The binder covers a patch made largely of loops on RsmD, a 16S rRNA (guanine(966)-N(2))-methyltransferase from Bacillota. Nonpolar side chains and glycines in this patch are flanked by basic and acidic residues. All structures described here are models, and the effect of each replacement on binding comes from computation, not experiment.

Target sequence: MRIVGGRHRSRLLTTSQGKGTRPTMDKVREALYDRLGQWVIGKAVLDLFAGSGSVALEGISRGMVEAVLVDGSASAIEIIQKNVDLLKETDVCKVLRMEATQALRYLKNKGHRFDLIYLDPPYGKVDLGRILTLIHHYDLLNDEGYIVVETLDEDSIPFGDFILEKKMTYGFTALHYLRRKNI

Starting binder, a 68-residue miniprotein: MKFEKEVEKFYKTMPKKFKRRFESIFRFAASGVSKELLIRYMKAMAKRPPKSFKKYLKKLLKELEKKK

The binder meets the target mainly through its second and third helices. From helix 2, Arg21 forms a salt bridge with target Asp91, Arg27 lies against target Arg7, and Phe28 rests on target Ile41 and Gly63. From helix 3, Leu37 and Arg40 cover target Gln38 and Ile41, while Tyr41, Ala44 and Met45 gather around target Val65, joined by Arg48 from the following loop. Each design is compared with its parent, the best binder up to that point.

The design R21D + Y41R + M45R is predicted to bind much more weakly and is set aside. It cannot be placed reliably on the target, so only the old contacts offer clues. Binder Arg21 pairs with target Asp91, where an aspartate would face a like charge. Binder Tyr41 hydrogen-bonds to target Arg7 and, like Met45, lies on target Val65, a nonpolar surface probably ill suited to two new positive charges. Any of the three replacements could be responsible.

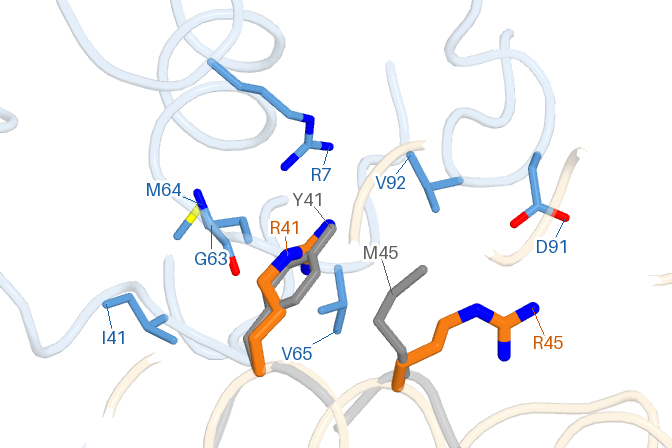
Y41R and M45R overlaid on the parent's pose near target Arg7, Val65 and Val92, with old side chains gray, new ones orange and target residues blue. Here and below, any dashes link polar atoms that lie close in one sampled model; the text follows the consensus of the predictions, so the two can differ.

S24Y + R40N is expected to reduce affinity sharply, and the parent stays. Again no dependable binding geometry emerges. Binder Ser24 only grazes target Arg7 and Glu89, and tyrosine may be too large for the space. Binder Arg40 hydrogen-bonds to the backbone of target Gln38 and lies along Ile41, a double role that the shorter asparagine is unlikely to fill.

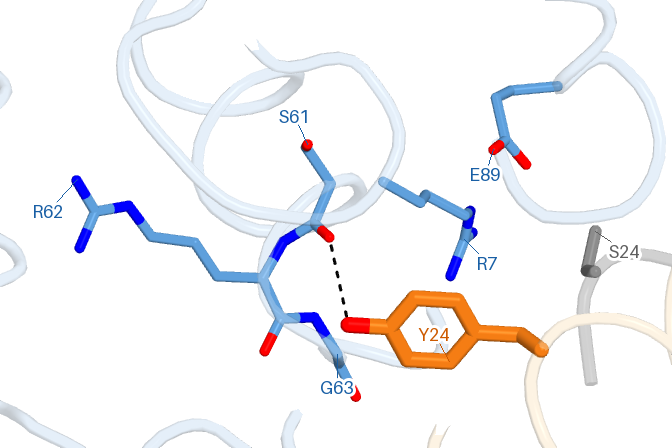
S24Y with target Arg7, Arg62, Gly63 and Glu89.

With R20Q, predicted binding is stronger, and this design becomes the parent. The arginine in helix 2 of the binder hardly reaches target Lys88. Glutamine settles against Lys88 and Glu89 and hydrogen-bonds to the target backbone at Lys88, Thr90 and Asp91, as well as to the Thr90 side chain. A neutral amide, able to both donate and accept hydrogen bonds, plausibly suits this loop better than a positive charge beside a lysine.

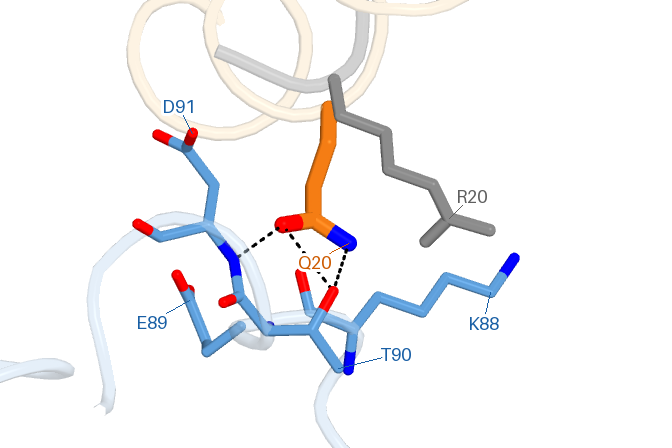
R20Q beside target Lys88, Glu89, Thr90 and Asp91.

M45L is predicted to bind more tightly and is carried forward. Methionine in helix 3 touches target Val65 and Val92, whereas leucine touches only Val65. Elsewhere, binder Phe28 gains contact with target Arg7, and Arg27 comes near the like charge of target Arg11. Binder Gln20 trades its contact with Glu89 for one with Asp91 and loses its bond to the Lys88 backbone. These shifts do not clearly explain the gain, though the less flexible leucine may cost less to immobilize.

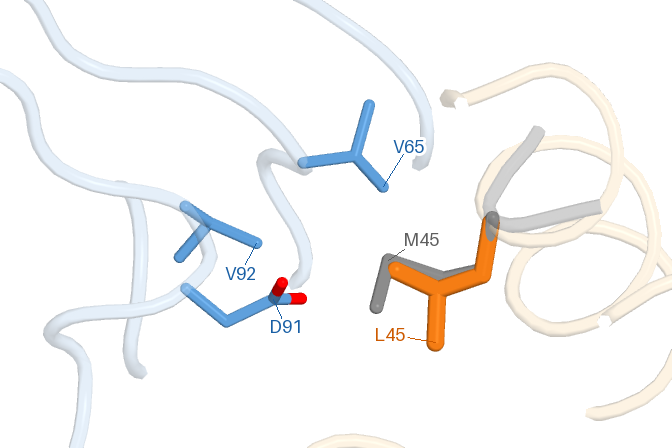
M45L with target Val65, Asp91 and Val92.

Predicted binding is far weaker for S24H + R40I, which is dropped. Histidine keeps the contact that binder Ser24 now makes with target Arg7 and adds contact and a hydrogen bond with Glu89. Isoleucine, however, scarcely reaches target Ile41, against which binder Arg40 rests. That loss is the likelier cause, although the two replacements are not separated.

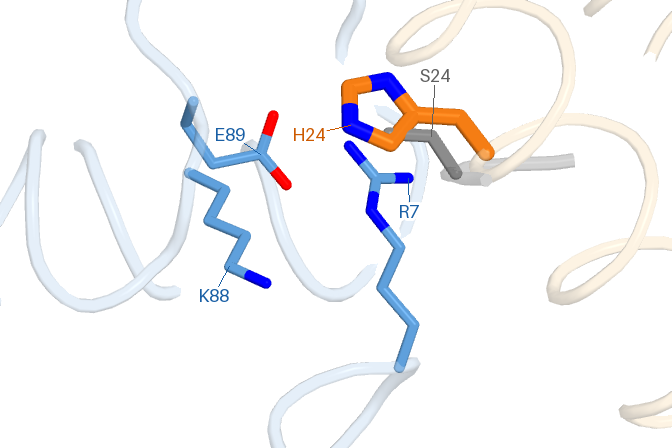
S24H among target Arg7, Lys88 and Glu89.

S34T + L37N leaves predicted affinity about the same, so the parent is retained. Binder position 34, in a loop, has no lasting contact with the target as serine or threonine. At binder position 37, asparagine still touches target Ile41 and replaces leucine's packing against Gln38 with a hydrogen bond, apparently an even exchange.

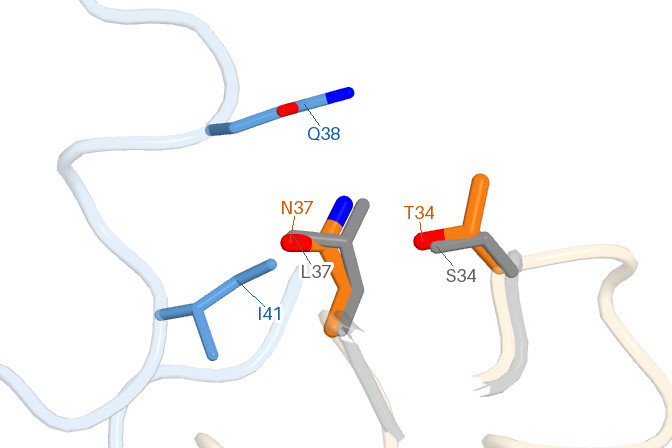
L37N and S34T with target Gln38 and Ile41.

L38M is expected to reduce affinity and is not kept. Neither leucine nor methionine at this helix 3 position of the binder engages the target consistently, so the contacts do not account for the result.

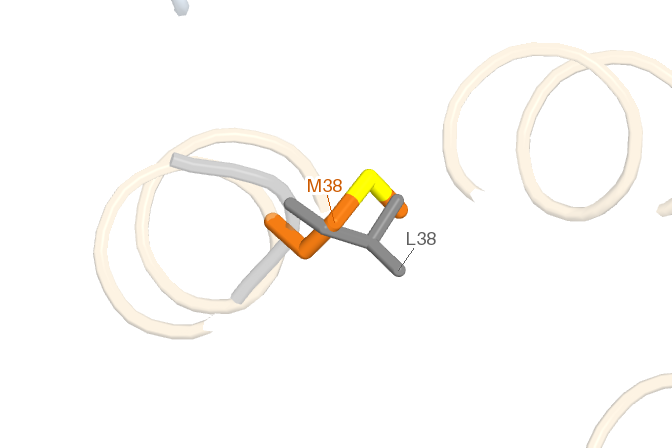
L38M, with no target residue near enough to show.

The design L37W + R40Y is predicted to bind much more weakly and is discarded. Its position on the target is uncertain. In the parent, binder Leu37 touches target Gln38 and Ile41, and Arg40 also lies on Ile41, so two large rings may crowd this site. The result also fits a need for Arg40, since every design lacking it has fared very poorly, though always with a second replacement present.

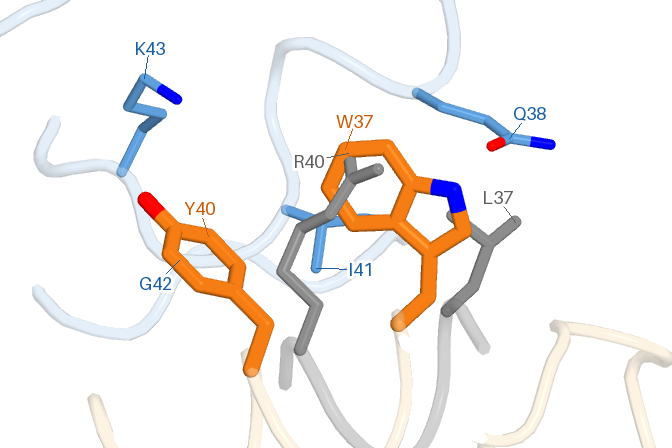
L37W and R40Y near target Gln38, Ile41, Gly42 and Lys43.

For R27A + S31T + E63K, predicted binding is essentially unchanged, and the parent stands. Alanine at binder position 27 still touches target Arg7 and removes the positive charge near Arg11. Threonine at position 31 packs against target Gly6 and Arg7, which serine only brushes, while binder position 63 in helix 4 stays out of contact. Binder Gln20 regains its bond to the target Lys88 backbone, but Ser24 and Phe28 lose touch with Arg7. Gains and losses may cancel.

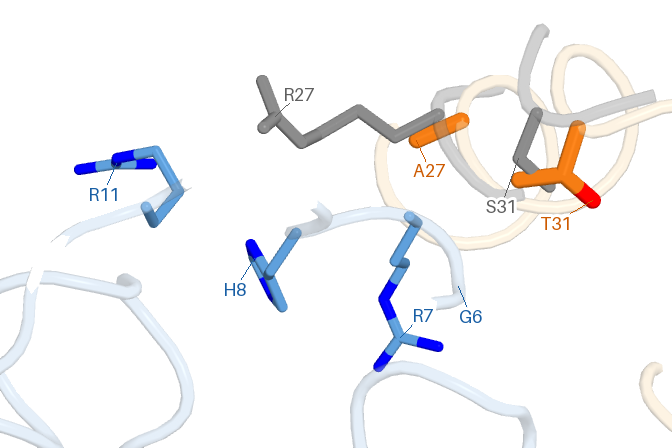
R27A and S31T with target Gly6, Arg7, His8 and Arg11.

R27A alone is predicted to bind more weakly and is not adopted. Removing a like charge near target Arg11 might seem helpful, but the long arginine side chain probably covers target Arg7 more fully than alanine can. The companion replacements in the previous design may have offset that loss.

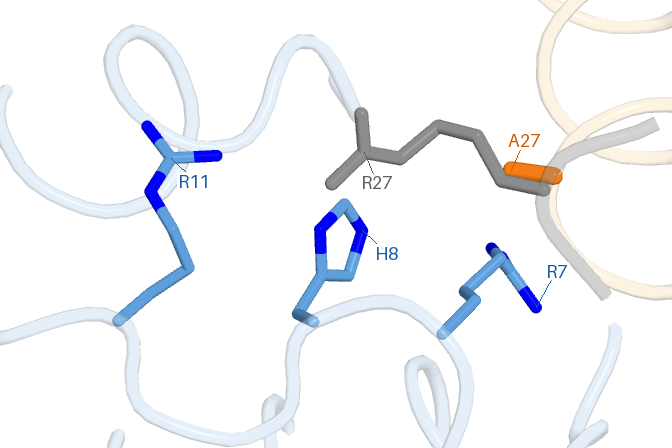
R27A facing target Arg7, His8 and Arg11.

S24H + L37N + M42L is expected to enhance affinity and becomes the parent. Where binder Ser24 touches only target Arg7, histidine also contacts Lys88 and Glu89, and hydrogen-bonds to Glu89 and the backbone of Leu87 and Lys88. Binder Asn37 adds a hydrogen bond to target Gln38, and position 42 makes no sustained contact before or after. Binder Ser31 gains contact with target Gly6, while Gln20 gives up its bonds to Thr90 and Asp91. Histidine is a plausible contributor, but its share is not isolated. Its presence here strengthens the suspicion that R40I caused the earlier loss.

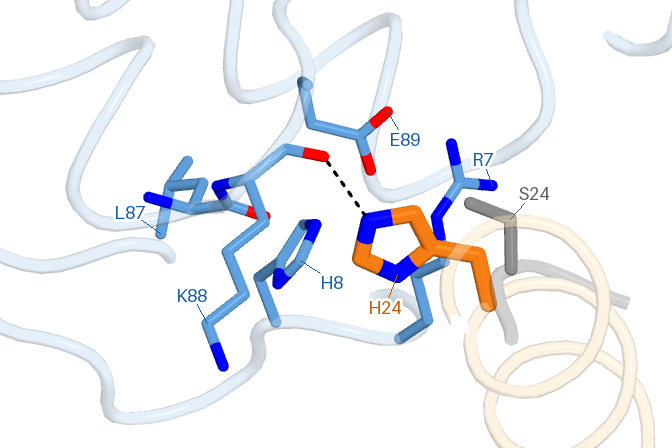
S24H with target Arg7, His8, Leu87, Lys88 and Glu89.

S31T has little effect on predicted affinity and is not retained. The added methyl group extends this helix 2 residue's contact from target Gly6 to Arg7, but binder Phe28 loses its own contact with Arg7, which may balance the gain.

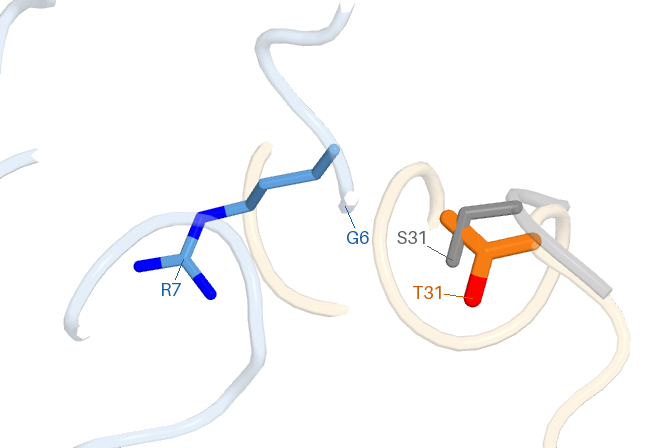
S31T next to target Gly6 and Arg7.

The design S31T + F53L is predicted to bind more tightly and takes over as parent. Binder Thr31 again touches target Gly6 and Arg7, while position 53 in helix 4 has no persistent target contact with either side chain. Binder Arg21 gains a salt bridge to target Glu89, though it loses packing on Asp91 and approaches the like charge of Arg7. Binder Arg48 gains a hydrogen bond to the Asp91 backbone. Because S31T alone is neutral in the same parent, the gain appears to require F53L, perhaps through a change in how the binder's helices sit together.

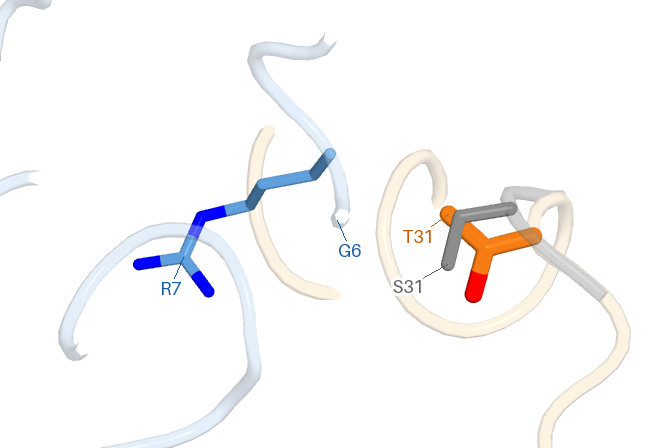
S31T with target Gly6 and Arg7.

With H24Q, predicted binding holds about level, and histidine stays. Glutamine preserves the contacts with target Arg7 and Glu89 and the bond to the Leu87 backbone. It gives up Lys88 but hydrogen-bonds to Arg7 and His8. Either medium-sized polar side chain seems able to find partners between these two target loops.

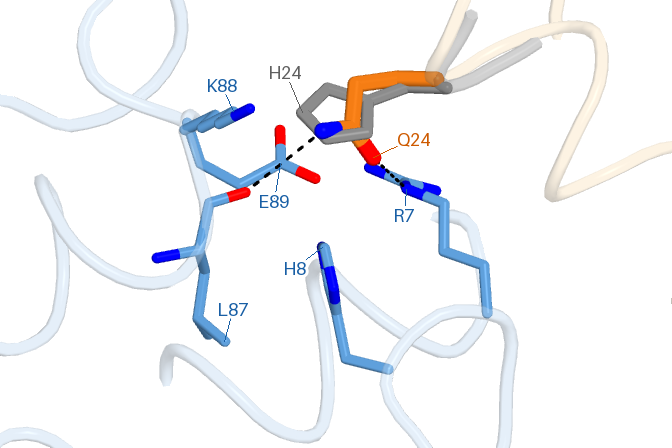
H24Q among target Arg7, His8, Leu87, Lys88 and Glu89.

K5E + L38M is expected to preserve affinity, and the parent is unchanged. Neither binder position, in helices 1 and 3, holds a contact with the target, though binder Tyr41 newly touches target Ile41 and Arg48 touches Val92. The contacts leave it unclear why L38M is tolerated here but not in the earlier design.

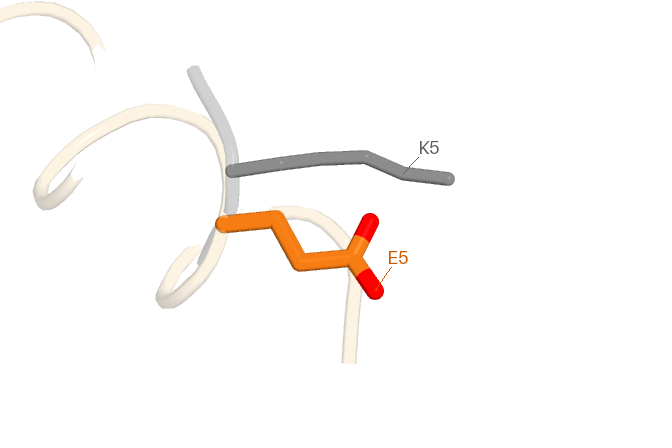
K5E, with no target residue within drawing range.

Predicted binding is likewise about the same for K17E + K55R, which is not carried forward. These binder positions, in helices 2 and 4, make no regular contact with the target before or after, which may explain why even a charge reversal passes with little effect.

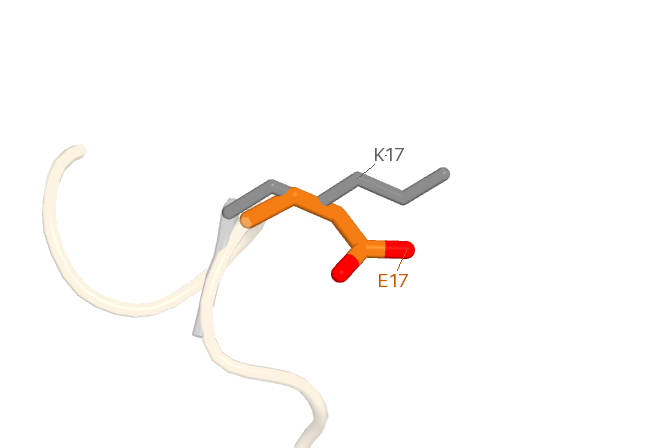
K17E, with no target residue close enough to appear.

The best design overall carries R20Q + S24H + S31T + L37N + M42L + M45L + F53L. It is predicted to bind much more tightly than the starting binder, and its interface is modelled with confidence.

Final binder sequence: MKFEKEVEKFYKTMPKKFKQRFEHIFRFAATGVSKENLIRYLKALAKRPPKSLKKYLKKLLKELEKKK

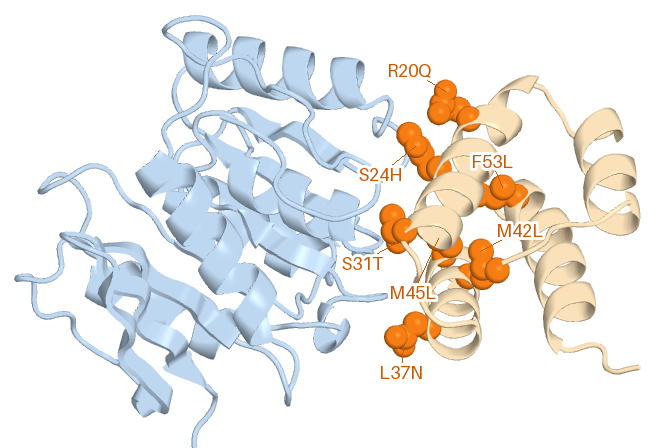
The final complex, with the target pale blue, the binder pale orange and the side chains that differ from the start as orange spheres.

For this target, the predictions favor a nonpolar center bordered by hydrogen-bonding side chains. Binder Phe28, Tyr41, Ala44 and Leu45 cover target Ile41, Gly42, Gly63 and Val65, with leucine preferred to methionine at position 45. The target loop from Leu87 to Asp91 suits glutamine at binder position 20 and histidine or glutamine at 24, while Arg21 pairs with its two acidic residues. Target Arg7 is met by the long side chain of binder Arg27, a hydrogen bond from Tyr41 and a small residue such as Thr31. Binder position 37 accepts leucine or asparagine, and Arg40 and Arg48 reach the target backbone, the latter also pairing with target Glu66.

The predictions argue against trimming binder Arg27 to alanine on its own. On the less direct evidence of combined replacements, they also disfavor replacing Arg40, placing large aromatic rings at 24 or 37, putting an acid at 21, and introducing arginine at 41 and 45. Binder positions outside the interface, such as 38 and 53, can still shift predicted affinity and are best judged in the context of each parent.